Mutating a minibinder against a putative gamma-glutamylcyclotransferase

The target is a putative gamma-glutamylcyclotransferase from Rhodospirillales.

Target sequence: MTDDIQTRSMFFFGTLMDVEMLSAVLGRTPAAAEREAAFLRGMRRVYVANRPYPMLIPQAGGRVEGLLVHGLGDRDIERLGYYEGWEYVPEPVTVRTLAGREVATEMFTASSGVLPDSRDWKLDLWQRKHKPEALPKAVAAMAKLGRF

Starting binder: MSLFEAMRRMRKVQKEVDKAVKKLSKEKKREMFKKLEAIHEELMANPEKMSDDELKEKVLNALEEVINS

Predicted complex (target, then binder):
Amino acid sequence: MTDDIQTRSMFFFGTLMDVEMLSAVLGRTPAAAEREAAFLRGMRRVYVANRPYPMLIPQAGGRVEGLLVHGLGDRDIERLGYYEGWEYVPEPVTVRTLAGREVATEMFTASSGVLPDSRDWKLDLWQRKHKPEALPKAVAAMAKLGRF
Amino acid sequence: MSLFEAMRRMRKVQKEVDKAVKKLSKEKKREMFKKLEAIHEELMANPEKMSDDELKEKVLNALEEVINS
């Protein structure tokens, strides 16, 4: 065991808050101890225009709950980047855990050309209406990478 | 492995044009998205046939076309 292995964390506010989706993308299931609830202030979660997935927009007094995942290695980050595609880019962000701890982390934010819808995006609705199609598509997309 | 590298290469060029894309009208942003999607598909189909310089040139040409359209 070496102490040179660097791991990172990411904050997920959209479809990858669903652990089944996250596991399909990573090719492994993050341990429960590596996952915790967190939130981001000053933002609102809305649909991307004409898409079933979300983006964040500024909102004074807003709060977006999400999933903070620790212990991500280089391969995890590469797989996340491939799945998120060119429309999302990693950006630094500070989130707060439910215990009050502030965490400097990253999240995939919609690139500057992505346009928002006015509707709030909700995970449970997405899970009922879109996940049955989205999960097999994610599995198929990640299978194109071969073994990781 | 080359697909991961290809995605990183695409993101780097997107970051270089980010400020200019932010200034585009809503309609021109949509046009730019279509062009970026096509460039991304070409890159991912055969990443080793498109150098970083060629990728950047394609993205900058696409941006210029959208600005002047």

Every structure and binding outcome here is computed, not measured.

The first mutant has phenylalanine in place of His40, in the binder's second helix. The starting design has no reliable docked position, so the histidine has no known partners. The mutation is predicted to diminish binding. The mutant does not dock convincingly either, which leaves no contacts to explain the drop, and the start remains the running best.

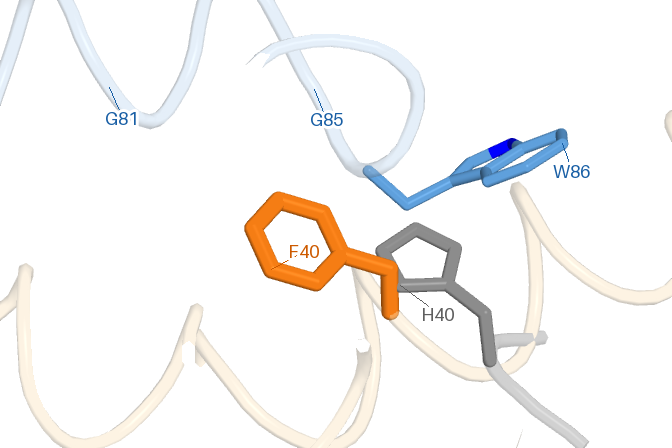
Phenylalanine in place of His40 near target Gly81, Gly85 and Trp86, with the old side chain gray, the new one orange and target residues blue. Only one of the repeated predictions is pictured each time, with dashes for its possible hydrogen bonds; the discussion ignores those that don't recur across predictions.

Next comes arginine in place of Glu57, a charge reversal in the third helix of the same unplaced binder. Computed binding is about the same. There is still no dependable pose, and the mutation is not kept.

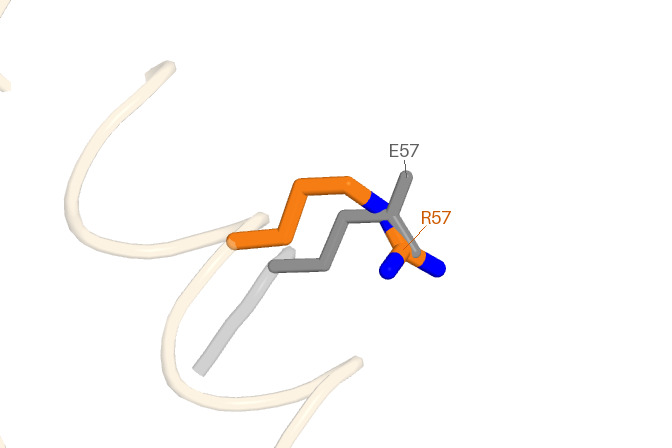
Arginine in place of Glu57, with no target residue close enough to draw.

Glutamine in place of Leu36 puts a polar side chain in the second helix, again where no contacts can be assigned. This is expected to be a far stronger binder. A confident complex appears, with Gln36 lying against the target's Trp86. Glutamine can rest on an aromatic ring while leaving its amide exposed to water, which may suit this spot, though one contact hardly explains so large a change. This mutant becomes the running best.

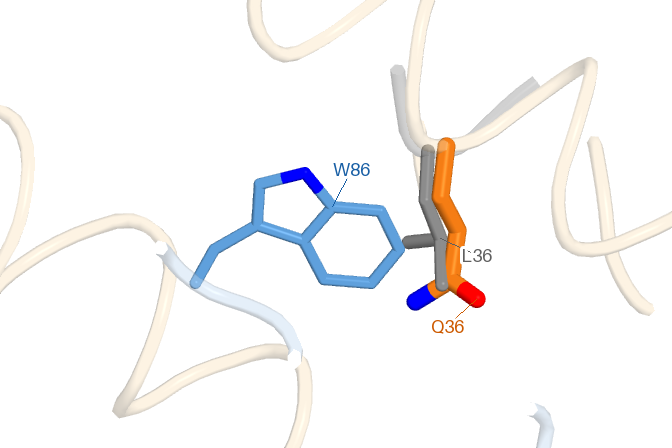
Glutamine in place of Leu36, beside target Trp86.

Two second-helix mutations follow together: tyrosine in place of Lys29, which lies against target Leu115, and threonine in place of Glu37, which only grazes target Arg51 and Trp86. Computed binding goes down sharply, and the docked position becomes uncertain. A stiff ring may fit poorly where a flexible lysine was, and threonine is a poor helix former, but the two effects cannot be separated. Neither is kept.

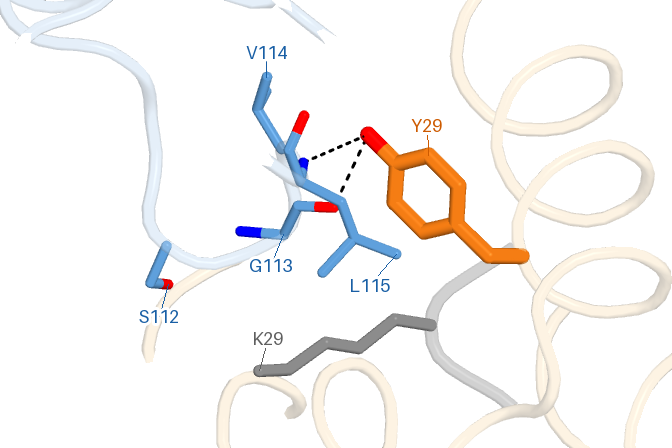
Tyrosine in place of Lys29, with target Ser112, Gly113, Val114 and Leu115.

Now take arginine in place of Asp18, in the first helix. The aspartate sits against target Ser112 and hydrogen bonds to both its side chain and its backbone. The mutation is predicted to diminish binding greatly, and no trustworthy pose remains. A short carboxylate can accept hydrogen bonds from a hydroxyl and a backbone NH, whereas arginine is a long, positive donor that probably cannot fill that role. Asp18 stays.

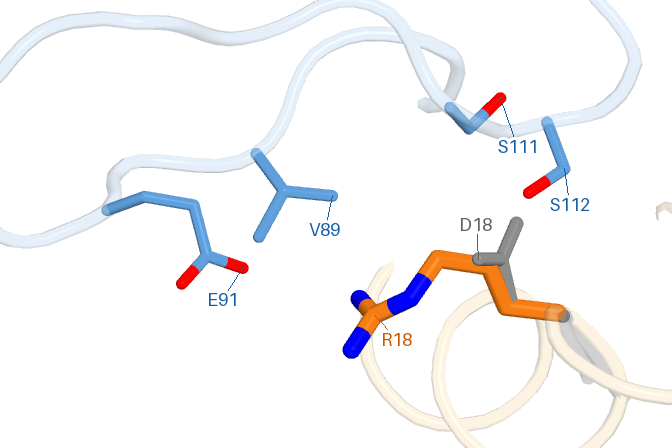
Arginine in place of Asp18, laid onto the earlier design's pose, with target Val89, Glu91, Ser111 and Ser112.

Near the start of the first helix, another mutant has arginine in place of Leu3, which nestles among target Tyr82, Leu145 and Phe148. The result is expected to be a weaker binder. Arg3 still touches Tyr82 and Leu145 and reaches Lys144, but loses Phe148. Bringing a positive charge to a greasy patch with a lysine beside it is the likely cost, so the leucine is retained.

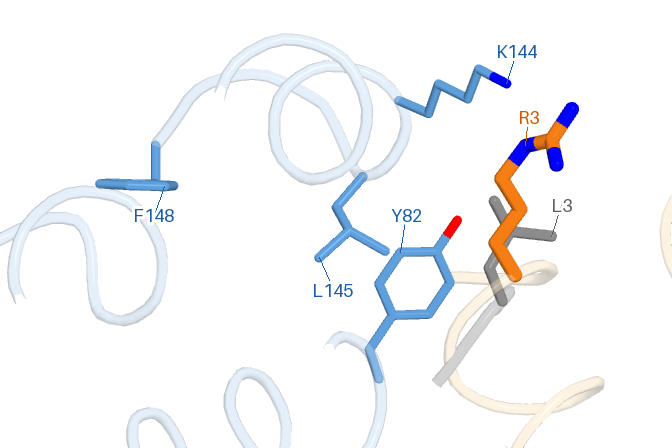
Arginine in place of Leu3, with target Tyr82, Lys144, Leu145 and Phe148.

Tyrosine in place of Lys26 alters another second-helix residue that leans on target Leu115. Computed binding falls steeply, and the binder can no longer be placed with confidence. Tyrosine might seem a natural partner for leucine, but this edge may need a slender chain that can bend around it. The running best is unchanged.

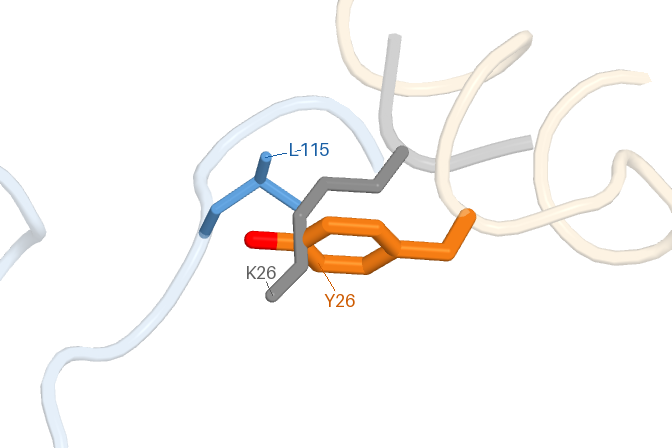
Tyrosine in place of Lys26, beside target Leu115.

The next mutant combines glutamate in place of Asp18, the hydrogen-bonding partner of target Ser112, with phenylalanine in place of Leu60, a third-helix residue with no consistent target contact. It is expected to be a much weaker binder, and it has no reliable pose. The longer acid could upset the fit at Ser112, or the ring could disturb the binder's own packing. This pair alone cannot say which, and both are dropped.

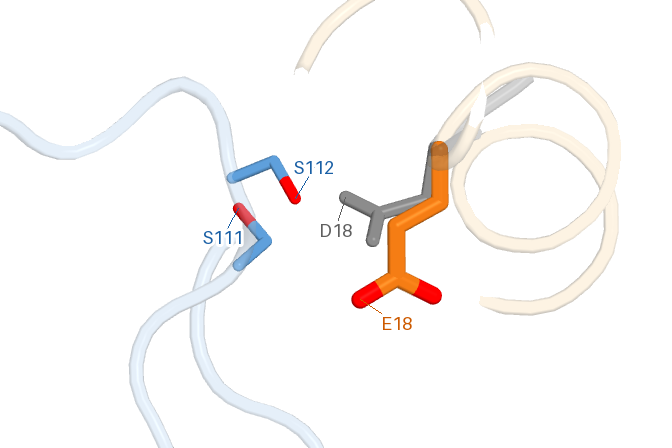
Glutamate in place of Asp18, laid onto the earlier design's pose, with target Ser111 and Ser112.

Isoleucine in place of Gln14 changes a first-helix residue that touches target Trp86 and Ser111 and hydrogen bonds to the serine. Computed binding goes down. Ile14 keeps the contact with Trp86 but no longer reaches Ser111. The position seems to need both a carbon chain for the ring and a polar tip for the serine, so glutamine stays.

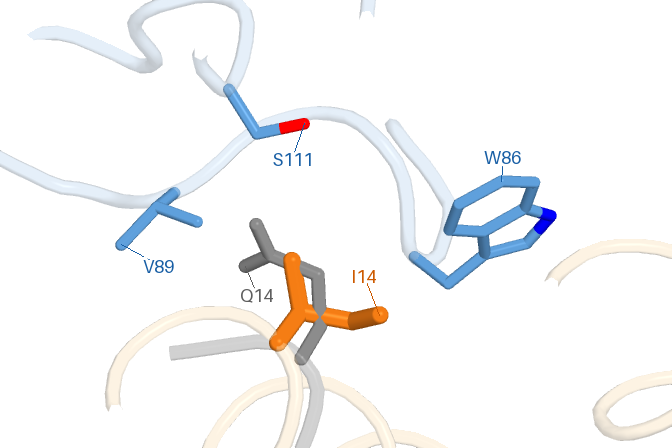
Isoleucine in place of Gln14, with target Trp86, Val89 and Ser111.

Glutamate in place of Asp18 now appears alone, lengthening the acid that holds target Ser112. A large drop in binding is predicted. Glu18 keeps both kinds of hydrogen bond to Ser112 and also touches Ser111, while binder Phe33 picks up target Gly113. However, binder Gln14, Lys15 and Val21 lose their packing against target Ser111, Val89 and Ser112, respectively. The extra methylene probably shifts the helix, preserving the hydrogen bonds at its neighbors' expense. The mutation is discarded.

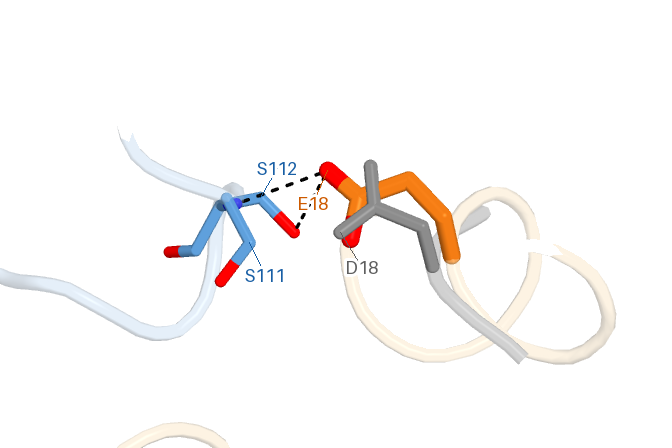
Glutamate in place of Asp18, with target Ser111 and Ser112.

Back in the second helix comes serine in place of His40, which in the running best rests on target Trp86. This is predicted to boost binding. Ser40 still touches Trp86, and binder Arg11 now does too. A smaller side chain may let the tryptophan settle better between the first two helices, which would also fit the earlier result with bulky phenylalanine. The running best now carries Gln36 and Ser40.

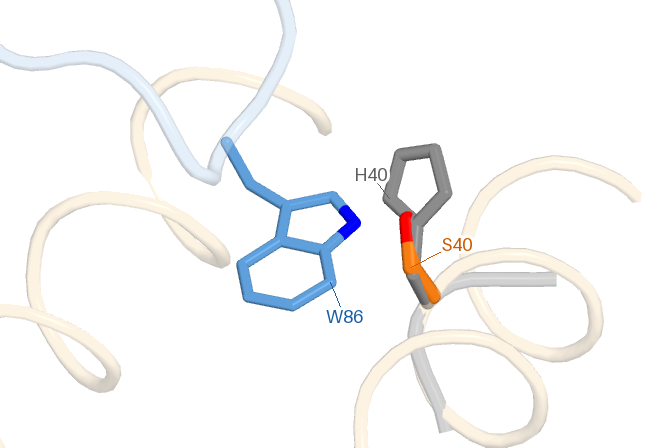
Serine in place of His40, beside target Trp86.

On this new background, arginine in place of Asp18 again removes the carboxylate bonded to target Ser112. Computed binding plunges, and the pose is lost as before. Ser40 apparently cannot make up for the missing hydrogen bond acceptor, and the aspartate remains.

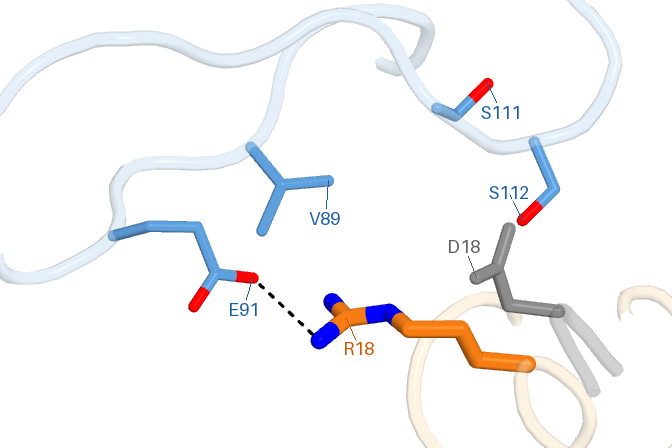
Arginine in place of Asp18, with target Val89, Glu91, Ser111 and Ser112.

Phenylalanine in place of Met10 changes a first-helix residue that lies on target Trp86. The mutant is expected to be a far weaker binder. Phe10 still meets the tryptophan, but binder Met7 loses target Tyr82, Arg11 loses Trp86 and Lys15 loses Val89. A rigid ring probably props the helix away from a surface that flexible methionine can mold itself to. Met10 is kept.

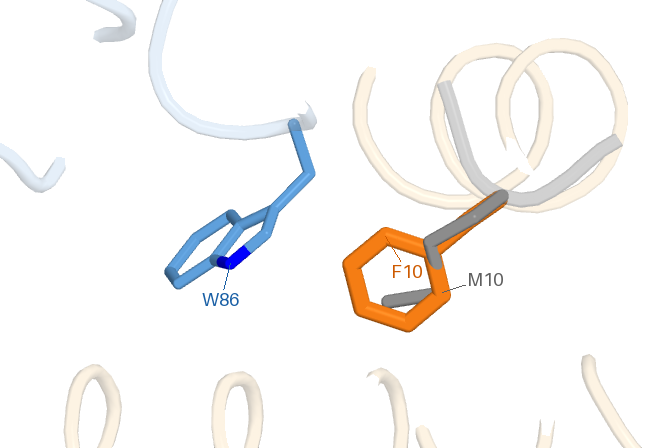
Phenylalanine in place of Met10, beside target Trp86.

Another pair is arginine in place of Leu3, which touches target Tyr82, Leu145 and Phe148, and tyrosine in place of Met10, which touches Trp86. Together they are predicted to diminish binding severely. Arg3 holds only Tyr82, while Tyr10 stays on Trp86. Binder Gln14 gains a hydrogen bond to the Trp86 backbone and Phe33 reaches target Arg51 and Val114, but Met7, Arg11 and Gln14 lose their packing on Tyr82, Trp86 and Ser111, respectively. The losses resemble those with Phe10, though either mutation could contribute. Neither goes forward.

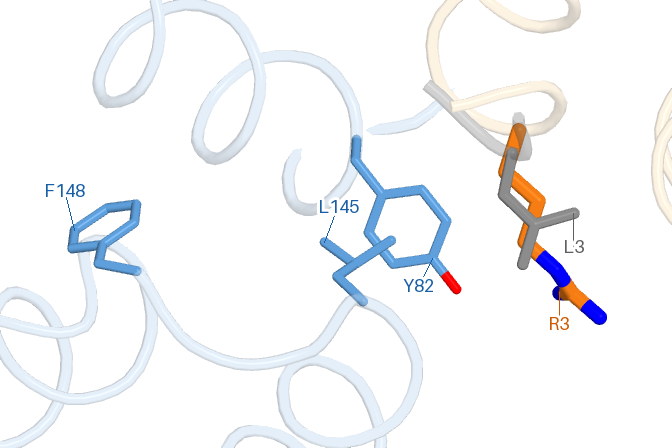
Arginine in place of Leu3, with target Tyr82, Leu145 and Phe148.

The next mutant has tryptophan in place of Leu3 and methionine in place of Phe4. The leucine sits on target Tyr82, Leu145 and Phe148, and the phenylalanine on Glu78, Arg79, Tyr82 and Leu145. Computed binding goes down a long way, with no believable pose left. Tryptophan may be too large for this patch, but it is not tested alone. The running best stands.

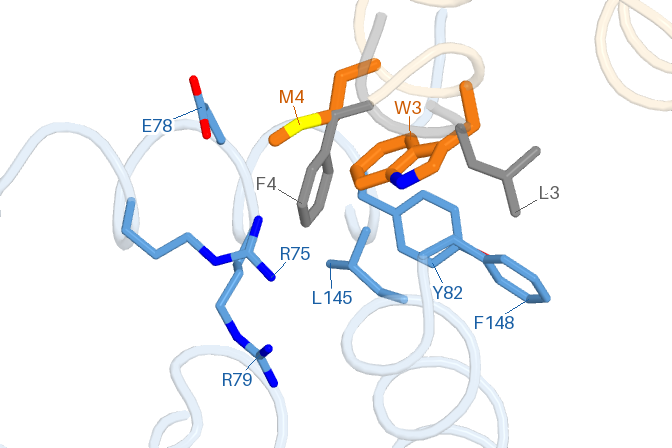
Tryptophan in place of Leu3 and methionine in place of Phe4, with target Arg75, Glu78, Arg79, Tyr82, Leu145 and Phe148.

At the same end, asparagine in place of Met1 is paired with valine in place of Phe4. The methionine has no lasting target contact, while the phenylalanine spans target Glu78, Arg79, Tyr82 and Leu145. A stronger binder is expected from this pair. Asn1 hydrogen bonds to the backbone of target Leu145 and touches Phe148. Val4 keeps Glu78 and Leu145, gives up Arg79 and Tyr82, and gains Phe148, which binder Leu3 lets go. A compact side chain and a polar anchor may seat the helix tip better, though the credit cannot be divided. Both join the running best.

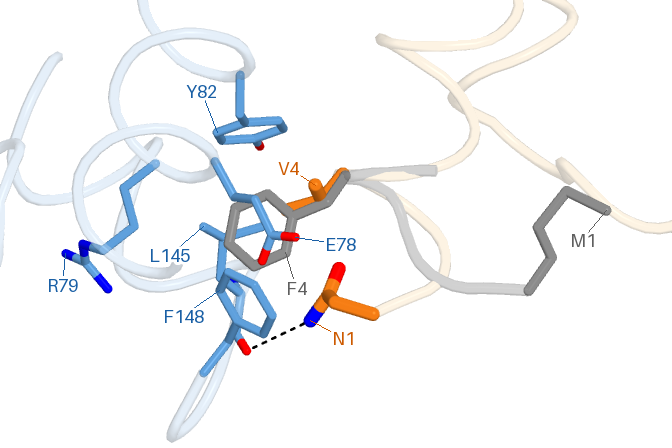
Asparagine in place of Met1 and valine in place of Phe4, with target Glu78, Arg79, Tyr82, Leu145 and Phe148.

Then comes glutamate in place of Asn1, which engages the target's Leu145 backbone and Phe148, along with methionine in place of Glu37, which skims Arg51 and Trp86. Computed binding drops heavily. Glu1 loses the asparagine's contacts and lies near the like charge of target Glu78. Met37 packs against Trp86, but binder Leu3, Val4 and Arg11 lose target Leu145, Phe148 and Val89, respectively. Repulsion and the missing hydrogen bond plausibly loosen the helix tip, although Met37 may share the blame. Both are left out.

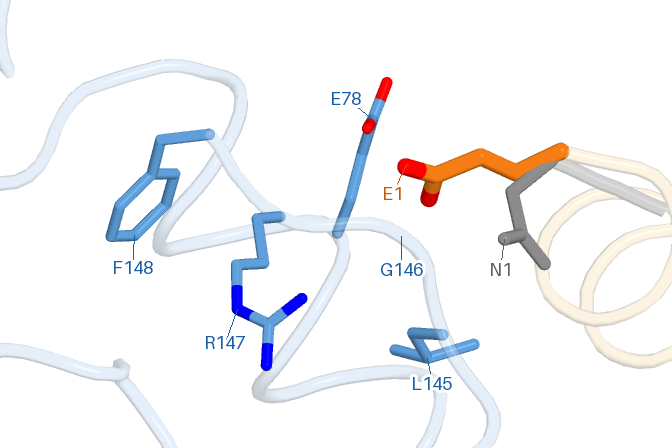
Glutamate in place of Asn1, with target Glu78, Leu145, Gly146, Arg147 and Phe148.

The best design overall carries Asn1, Val4, Gln36 and Ser40. It has a confident modelled interface and is expected to be a far stronger binder than the start.

Final binder: NSLVEAMRRMRKVQKEVDKAVKKLSKEKKREMFKKQEAISEELMANPEKMSDDELKEKVLNALEEVINS

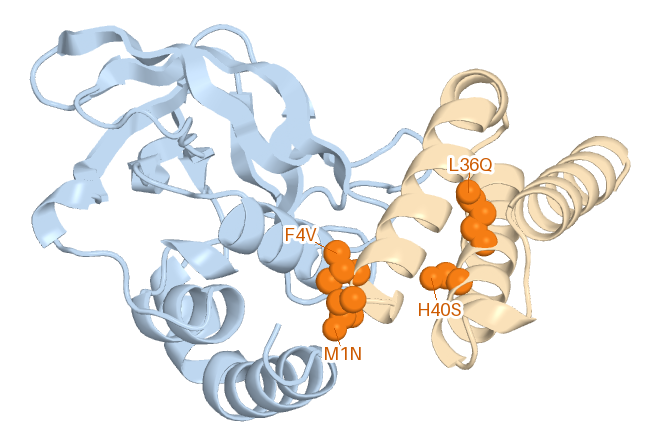
The whole final complex, with the target pale blue, the binder pale orange and the side chains that differ from the start as orange spheres.

The predictions favor a binder that surrounds the target's Trp86 with flexible or small side chains. In the final model, binder Met7, Met10, Gln14, Phe33 and Gln36 all touch it. Glutamine is preferred to leucine at 36 and to isoleucine at 14. Serine is preferred at 40, although it makes no steady contact in that model. New aromatic rings at 10 or 40 are disfavored.

At the target's Ser112, the predictions favor aspartate at binder position 18, where even glutamate appears too long. Binder Arg11 hydrogen bonds to the backbones of target Gly81, Gly85 and Tyr88, and Arg8 forms a salt bridge with Glu78, though neither arginine is tested by mutation. Binder Lys26, Lys29 and Arg30 lay long, flexible chains on target Leu115, and tyrosine is disfavored at 26 and possibly at 29.

For the target's Tyr82, Leu145 and Phe148 patch, the predictions favor modest hydrophobic side chains, leucine at 3 and valine at 4, together with a neutral hydrogen bond donor at 1. They argue against arginine at 3 and, less certainly, against tryptophan there or an acid at 1 near target Glu78.